Student: The target is a Cro-like phage repressor: MDSNKLKGKIVEKCYTQKILAKELGITPQALNSKINKRTQFTLDEVVKLTSILEIENPIEIFFTTCVPNKQREKKLN

The starting antibody Fv is: VH: EVQLVQSGAEVKKPGESLRISCKGSGYKFYLHWTSWVRQMPGKGLEWMGRIDPLLRKTNYSPSFQGHVTLSADKSISTAYLQWSSLKASDTAIYYCARENFKKGYAMDSWGQGTLVTVSS VL: DIQMTQSPSSLSASVGDRVTITCRASQSIDDDLNWYQQKPGKAPKLLIYAASNLQSGVPSRFSGRLSGTDFTLTISSLQPEDFATYYCQQDYGNRYTFGQGTKVEIK

Modelled complex:
Amino acid sequence: MDSNKLKGKIVEKCYTQKILAKELGITPQALNSKINKRTQFTLDEVVKLTSILEIENPIEIFFTTCVPNKQREKKLN
Amino acid sequence: EVQLVQSGAEVKKPGESLRISCKGSGYKFYLHWTSWVRQMPGKGLEWMGRIDPLLRKTNYSPSFQGHVTLSADKSISTAYLQWSSLKASDTAIYYCARENFKKGYAMDSWGQGTLVTVSS
Amino acid sequence: DIQMTQSPSSLSASVGDRVTITCRASQSIDDDLNWYQQKPGKAPKLLIYAASNLQSGVPSRFSGRLSGTDFTLTISSLQPEDFATYYCQQDYGNRYTFGQGTKVEIK
């Protein structure tokens, strides 16, 4: 999950974490833990957030792809 | 058009169970919280609780916690209010209402009400 | 839970009068207050959301204001169709409460 992209989408749509926590039926503190990757969103929460935030590519925000290290190439800085 | 259509009037005896329904149409039912509101004869409005059909989450007024159960079936866009054991004091009109998160969760569309009469 | 104290419990006024109904919250609730109208034998109808925003299709003679924990509904020029009971309702957090209602009677 890309925390910065999710926070950016919330601000872009003029919502607050308080409003989204109420929408998901959880506390603002519980939502903050999910946004900062201390806990995970459920699939149903992802579906609801995708719809209300009008997210075109939920995979890019909610699903981070990891590749095995031996298949990974690092780009030089 | 947004509409909420409730099940018909009920006449029951104390101790009986009952489930009443509220069917939403003209909107994505599963994306909205649905509230339930009681109005006893000659009295004001009392908020009972709310349900999210997608997340299957509920919030109850303390006055109704443990007395009623909210449920929903998102496949038929229907919310339910249920009693396992009715009391005479449950005689009232029961409304369902759609909450609109774009309007600060105001209840912007209401069902027509279901009259429940509980008498011995 | 948050108590909503609504006043007056009833009032009687003439067509054309300015009518003000108040609600006081027992704590700060930001602008998380709605106003509803209910006519006899009908479901409630949303008038004002988030303290001051007029619902679509509601006449402009209705307005809402807040000051701290005090909220007011104003009808600038009372019409015969405004005979009804009015309720405030807070939606701060996840457990809502209504005021006890104000019955408006037209002479």
């Amino acid at each position: 999950m890309d925390s910065n992209k999710l926070k950016g989408k919330i601000v872009e749509k003029c919502y607050t974490q308080k409003i989204l926590a109420k929408e998901l039926g959880i506390t603002p503190q519980a939502l903050n833990s999910k946004i900062n990757k201390r806990t995970q969103f459920t699939l149903d929460e992802v579906v609801k957030l995708t719809s209300i935030l009008e997210i075109e590519n939920p995979i890019e925000i909610f699903f981070t792809t990891c590749v095995p290290n031996k298949q990974r190439e690092k780009k030089l800085n | 058009e947004v509409q909420l259509v409730q099940s018909g009037a009920e006449v029951k005896k104390p101790g009986e169970s009952l489930r009443i329904s509220c069917k939403g149409s003209g909107y994505k039912f599963y994306l909205h919280w649905t509230s339930w509101v009681r109005q006893m004869p000659g009295k004001g409005l009392e908020w009972m609780g709310r349900i999210d059909p997608l997340l299957r989450k509920t919030n109850y007024s303390p006055s109704f916690q443990g007395h009623v159960t909210l449920s929903a079936d998102k496949s038929i866009s229907t919310a339910y209010l249920q009693w396992s054991s009715l009391k005479a004091s449950d005689t009232a009109i029961y409304y369902c209402a759609r909450e609109n998160f774009k309007k600060g969760y105001a209840m912007d569309s209401w069902g027509q009400g279901t009259l429940v009469t509980v008498s011995s | 839970d948050i108590q909503m104290t609504q006043s007056p419990s009833s009032l009687s006024a003439s067509v054309g009068d300015r009518v003000t109904i108040t609600c006081r919250a027992s704590q700060s609730i930001d602008d998380d207050l709605n106003w509803y109208q209910q006519k006899p034998g009908k479901a409630p109808k949303l008038l004002i959301y988030a303290a001051s925003n007029l619902q679509s299709g509601v006449p402009s003679r209705f307005s809402g204001r807040l000051s701290g924990t005090d909220f007011t509904l104003t009808i600038s020029s009372l019409q015969p169709e405004d005979f009804a009971t009015y309720y405030c309702q807070q939606d701060y957090g996840n457990r809502y409460t209504f005021g006890q209602g104000t019955k408006v009677e037209i002479k």

Tutor: Every structure and outcome here is computed, and none comes from measurement.

Student: I number each chain sequentially, with H: for heavy, L: for light and no prefix for the target. L:Tyr96 rests against Lys22 and hydrogen-bonds to it. What does L:Tyr96 to Trp do to the interaction?

Tutor: It is predicted to loosen it greatly. No reliable bound structure emerges, so I can only infer that the larger ring, lacking a hydroxyl, suits Lys22 poorly.

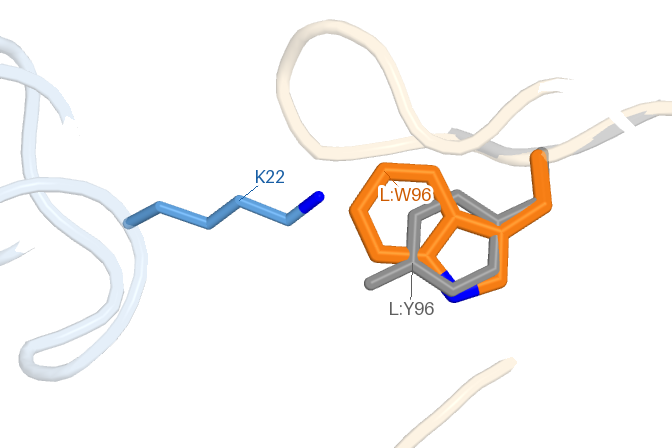
L:Tyr96 to Trp beside Lys22, with the old side chain gray, the new one orange and the target's residues blue. Throughout, dashed lines are the polar contacts of just the one model drawn; a bond that most other predictions lack is treated as absent in the text.

Student: H:Asp52 and L:Asp32 form salt bridges with Lys48 and Lys18 respectively, while H:Tyr105 touches Lys22 and hydrogen-bonds to Ile19 and Glu23. How do H:Asp52 to Phe, H:Tyr105 to Lys and L:Asp32 to Gly together compare with the baseline?

Tutor: The mutant probably falls far short, and it has no dependable placement. Removing acidic partners of the target's lysines is a plausible cause, though no mutation is isolated.

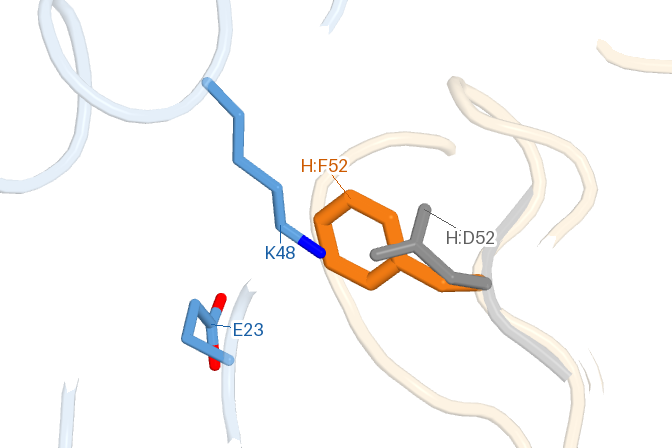
H:Asp52 to Phe near Glu23 and Lys48.

Student: H:Leu54 lies against Asp44, Val47 and Lys48. Does H:Leu54 to Val make a better binder?

Tutor: Yes, by prediction, and it becomes the baseline. Valine touches Lys48 and Ser51, and the binder shifts, giving Glu54 a salt bridge with H:Lys28 and a hydrogen bond with H:Tyr30. Those gains may outweigh the contacts H:Trp33 loses with Gly25 and the Glu23 backbone.

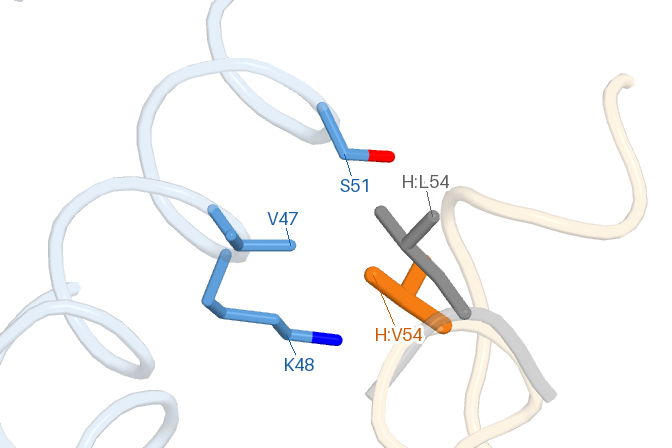
H:Leu54 to Val with Val47, Lys48 and Ser51.

Student: H:Gly104 has no lasting contact, the L:Asp91 backbone hydrogen-bonds to Lys22, and L:Tyr96 now just grazes that lysine. What do H:Gly104 to Glu, L:Asp91 to Leu and L:Tyr96 to Trp do?

Tutor: They loosen the modelled interaction. The glutamate brushes Ile19, the leucine keeps the backbone bond, and the tryptophan finds no stable partner. The binder moves and loses its new bonds to Glu54, which may explain the decline.

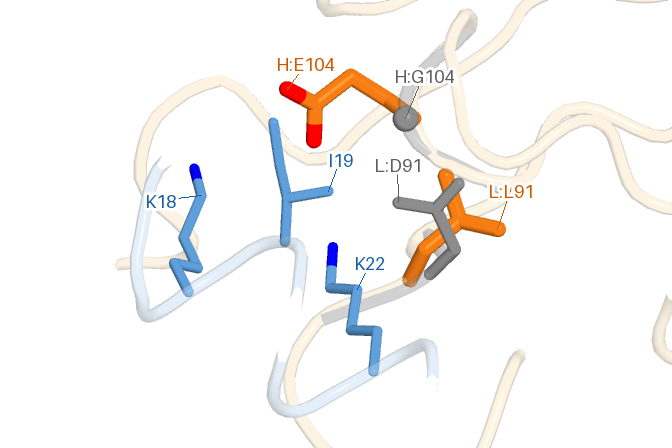
L:Asp91 to Leu and H:Gly104 to Glu near Lys18, Ile19 and Lys22.

Student: How does H:Gly104 to Thr alone, at that noncontacting position, compare with the baseline?

Tutor: It probably underperforms. Threonine hardly reaches Lys22, and again the binder shifts and the Glu54 bonds disappear. Glycine may allow a loop shape that side chains disturb.

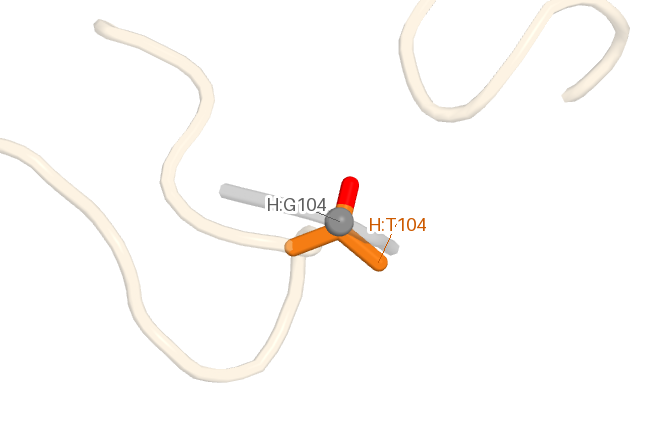
H:Gly104 to Thr, with no target residue near enough to draw.

Student: L:Asp32 pairs with Lys18. Does L:Asp32 to Trp improve the binder?

Tutor: No, it is predicted to be far worse, with no convincing bound arrangement. That suggests the salt bridge matters, although tryptophan's bulk could also hurt.

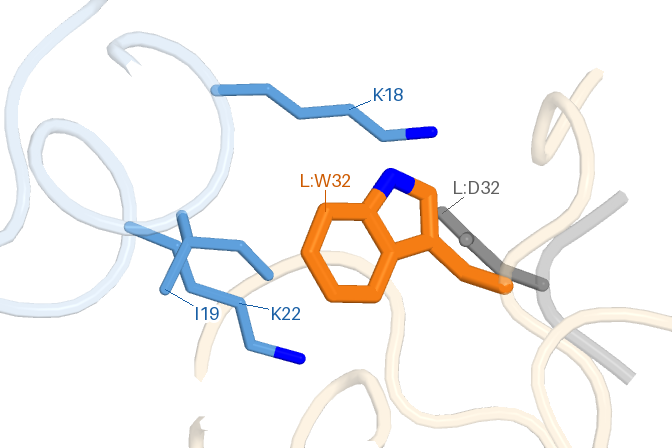
L:Asp32 to Trp near Lys18, Ile19 and Lys22.

Student: H:Val54 touches Lys48 and Ser51, H:Phe101 touches Tyr15 and Ile19, and H:Tyr105 hydrogen-bonds to Glu23 and the Ile19 backbone. What do H:Val54 to Leu, H:Phe101 to Leu and H:Tyr105 to Phe do?

Tutor: They tighten the predicted interaction, and all are carried forward. H:Leu54 meets Val47 and Lys48, H:Leu101 nestles among Tyr15, Ile19, Glu23 and Ile52, and H:Phe105 lies along Ile19, Lys22 and Glu23. Better nonpolar packing may repay the lost hydrogen bonds, but the credit belongs to the set.

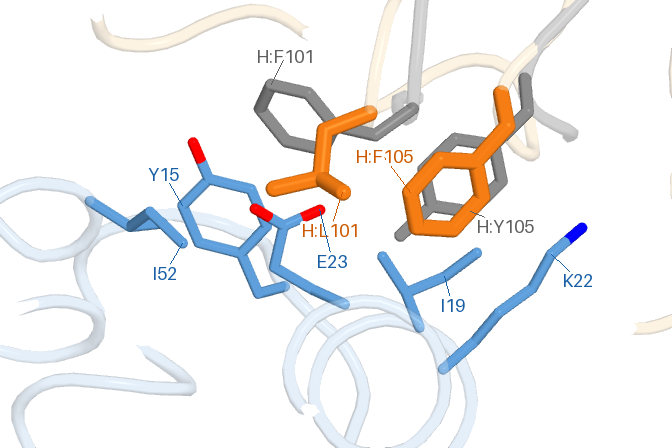
H:Tyr105 to Phe and H:Phe101 to Leu with Tyr15, Ile19, Lys22, Glu23 and Ile52.

Student: With H:Leu54 back against Val47 and Lys48, how does H:Leu54 to Trp compare?

Tutor: It probably outperforms the baseline, and so replaces it. Tryptophan keeps those contacts, reaches Asp44 and hydrogen-bonds to its backbone. The binder resettles, returning H:Trp33 to Gly25 and the Glu23 backbone, and H:Leu55 to Leu24. A broad ring with an NH donor seems to suit this helix.

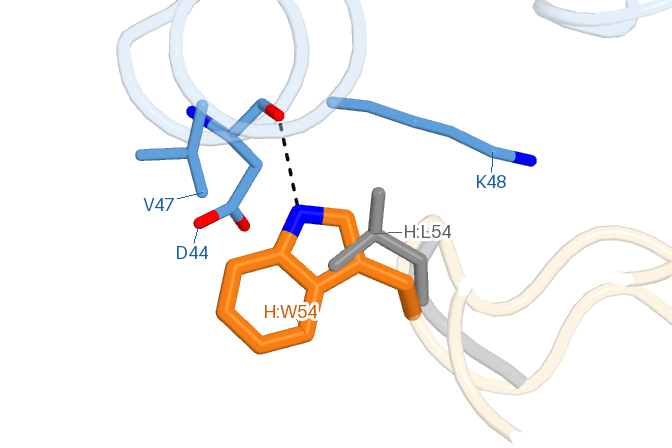
H:Leu54 to Trp with Asp44, Val47 and Lys48.

Student: L:Tyr92 only skims Lys18. Does L:Tyr92 to Trp make a better binder?

Tutor: No, it is predicted to be about the same, so the baseline stays. Tryptophan merely brushes Lys18 and Lys22, apparently too peripheral to add much.

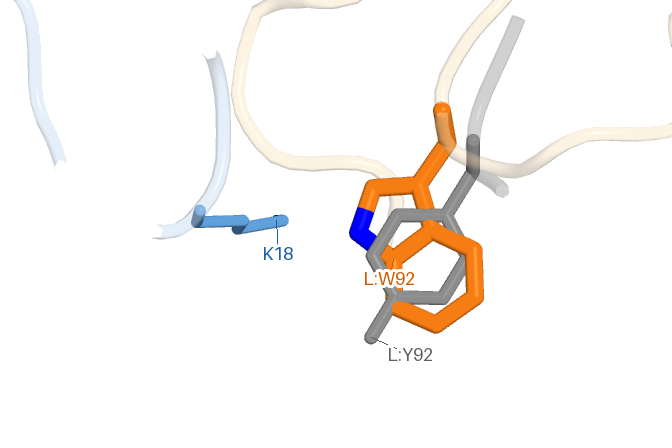
L:Tyr92 to Trp beside Lys18.

Student: H:Leu55 sits among Leu24, Asp44, Glu45 and Lys48. What does H:Leu55 to Val do?

Tutor: It sharply loosens the computed interaction. Valine keeps Leu24 and Lys48 but loses Asp44 and Glu45, and H:Asp52 comes near the like-charged Glu23. A new salt bridge from H:Arg56 to Asp44 does not compensate. Leucine's reach appears necessary to fill this spot.

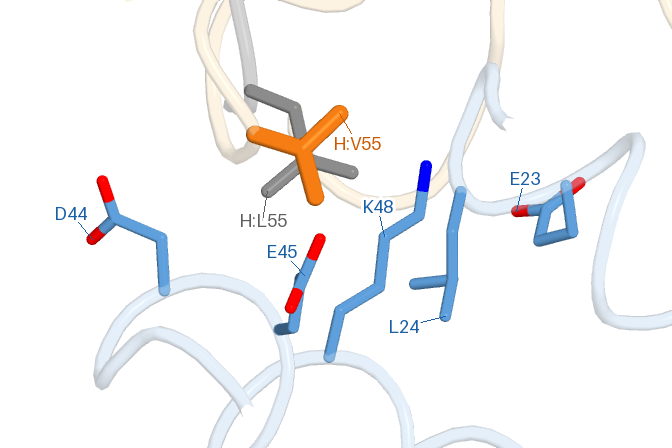
H:Leu55 to Val among Glu23, Leu24, Asp44, Glu45 and Lys48.

Student: H:Trp54 covers Asp44, Val47 and Lys48. How does H:Trp54 to Val compare with the baseline?

Tutor: It probably underperforms. Valine touches only Ser51, and the binder shifts, costing H:Trp33 contacts even as H:Lys28 regains Glu54. Valine beats leucine in the starting design, but seemingly cannot replace tryptophan's coverage here.

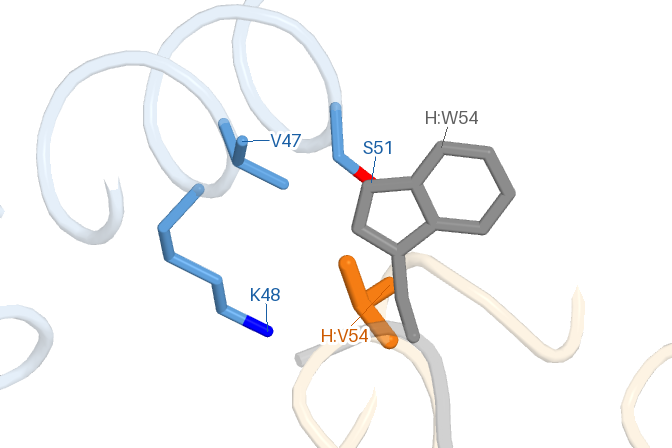
H:Trp54 to Val with Val47, Lys48 and Ser51.

Student: H:Trp54 also bonds to the Asp44 backbone. Does H:Trp54 to Tyr improve the binder?

Tutor: No, the prediction is worse. Tyrosine touches Asp44 and Val47 and bonds to the Asp44 side chain instead, losing Lys48. An aromatic ring alone is apparently not enough.

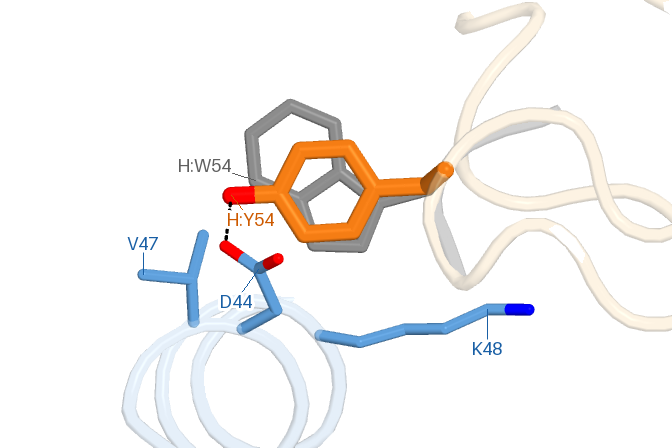
H:Trp54 to Tyr with Asp44, Val47 and Lys48.

Student: H:Asp52 forms a salt bridge with Lys48. What does H:Asp52 to His do?

Tutor: It is expected to loosen the interaction severely, and no trustworthy complex results. Histidine lacks the negative charge, as does the earlier phenylalanine, so Lys48 likely needs an acidic partner here.

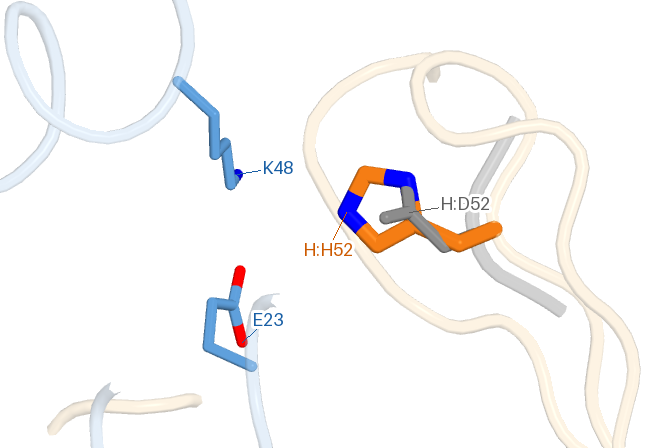
H:Asp52 to His near Glu23 and Lys48.

Student: H:Phe105 contacts Ile19, Lys22 and Glu23, while the L:Asp91 and L:Gly93 backbones bond to Lys22. How do H:Phe105 to Trp, L:Asp91 to His and L:Gly93 to Asp compare?

Tutor: They probably match the baseline, which stays. Both backbone bonds survive, presumably because they need no particular side chain. Tryptophan lies against Ile19 and Lys22 and hydrogen-bonds to Glu23, perhaps offsetting losses such as the salt bridge between L:Asp30 and Lys18.

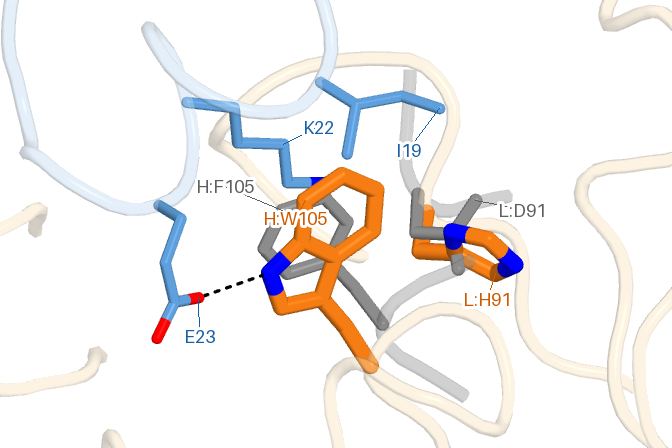
H:Phe105 to Trp and L:Asp91 to His near Ile19, Lys22 and Glu23.

Student: In this baseline L:Tyr96 both touches Lys22 and hydrogen-bonds to it. Does L:Tyr96 to Glu make a better binder?

Tutor: No, a worse one by prediction, despite a new salt bridge with Lys22. The ring's packing is gone, and H:Arg50 comes against Lys22, adding contacts but bringing positive charges together. Those costs may exceed the gain.

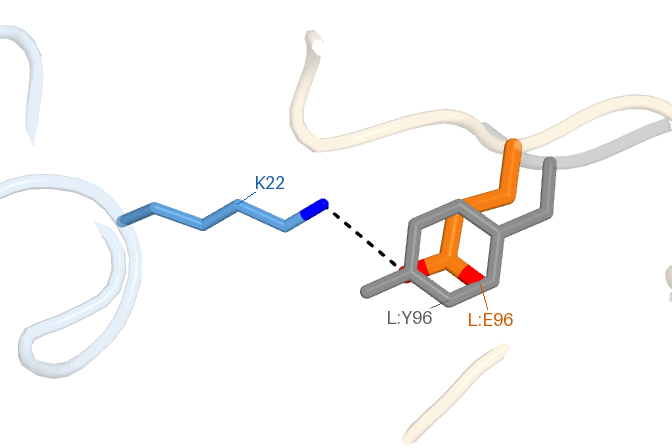
L:Tyr96 to Glu beside Lys22.

Student: H:Arg50 grazes Lys22, H:Arg56 grazes Asp44, and L:Asp91 has its backbone bond to Lys22. What do H:Arg50 to Val, H:Arg56 to Tyr and L:Asp91 to Gly do?

Tutor: They greatly loosen the predicted interaction, leaving no credible placement. The old contacts do not explain so large an effect.

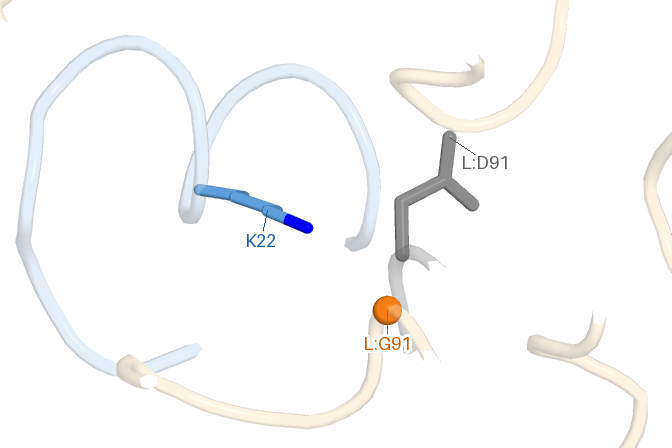
L:Asp91 to Gly beside Lys22.

Student: H:Trp33 lies on Glu23 and Gly25 and bonds to the Glu23 backbone, H:Trp54 bonds to the Asp44 backbone, and L:Tyr96 bonds to Lys22. How do H:Trp33 to Phe, H:Trp54 to Ala and L:Tyr96 to Phe compare?

Tutor: The mutant probably trails the baseline by far, with no reliable bound structure. Each mutation removes a hydrogen-bonding group, and alanine also sacrifices a broad surface, but their shares cannot be separated.

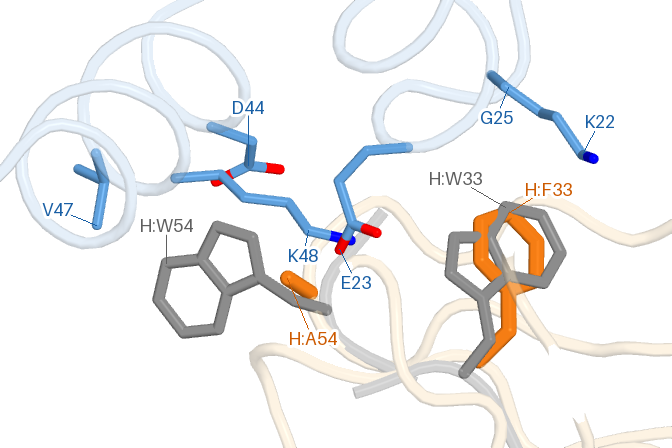
H:Trp33 to Phe and H:Trp54 to Ala with Glu23, Gly25, Asp44, Val47 and Lys48.

Student: H:Trp54 lies against Lys48 as well as Asp44 and Val47. Does H:Trp54 to Glu improve the binder?

Tutor: No, it is computed to be worse. Glutamate touches Val47, forms a salt bridge with Lys48 and hydrogen-bonds to Ser51. However, it loses Asp44, and a shift draws H:Trp33 off Gly25 and H:Leu55 off Leu24, which likely outweighs the new bonds.

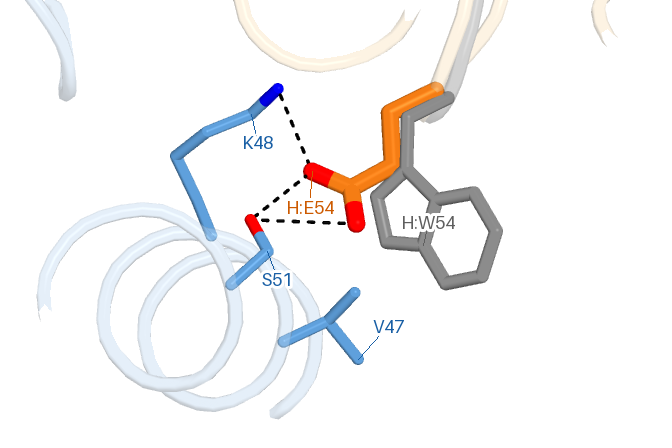
H:Trp54 to Glu with Val47, Lys48 and Ser51.

Student: Which design is best overall?

Tutor: The one carrying H:Leu54 to Trp, H:Phe101 to Leu and H:Tyr105 to Phe. It is predicted to be far better than the start, with a confidently modelled interface: VH: EVQLVQSGAEVKKPGESLRISCKGSGYKFYLHWTSWVRQMPGKGLEWMGRIDPWLRKTNYSPSFQGHVTLSADKSISTAYLQWSSLKASDTAIYYCARENLKKGFAMDSWGQGTLVTVSS VL: DIQMTQSPSSLSASVGDRVTITCRASQSIDDDLNWYQQKPGKAPKLLIYAASNLQSGVPSRFSGRLSGTDFTLTISSLQPEDFATYYCQQDYGNRYTFGQGTKVEIK

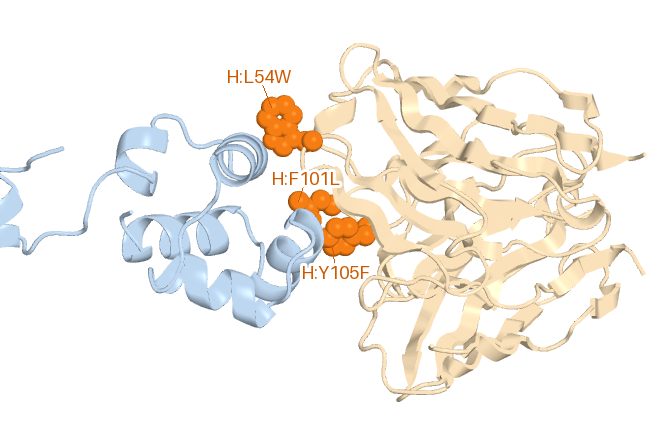
The final complex, with the target pale blue, the binder pale orange and the side chains that differ from the start as orange spheres.

Student: What does this target want from a binder?

Tutor: The predictions favor aspartates at H:52 and L:32, facing Lys48 and Lys18, and tyrosine at L:96 against Lys22. Along the helix from Asp44 to Lys48, they favor tryptophan at H:54 for its breadth and backbone bond, and leucine at H:55 for its reach, with H:Trp33 nearby on Glu23 and Gly25. Around Ile19 they favor leucine at H:101 and an aromatic ring at H:105, though that evidence comes from combined mutations.

They argue against removing those aspartates, shortening H:Leu55, adding a side chain at H:Gly104, or trading the well-packed rings at H:54 and L:96 for salt bridges.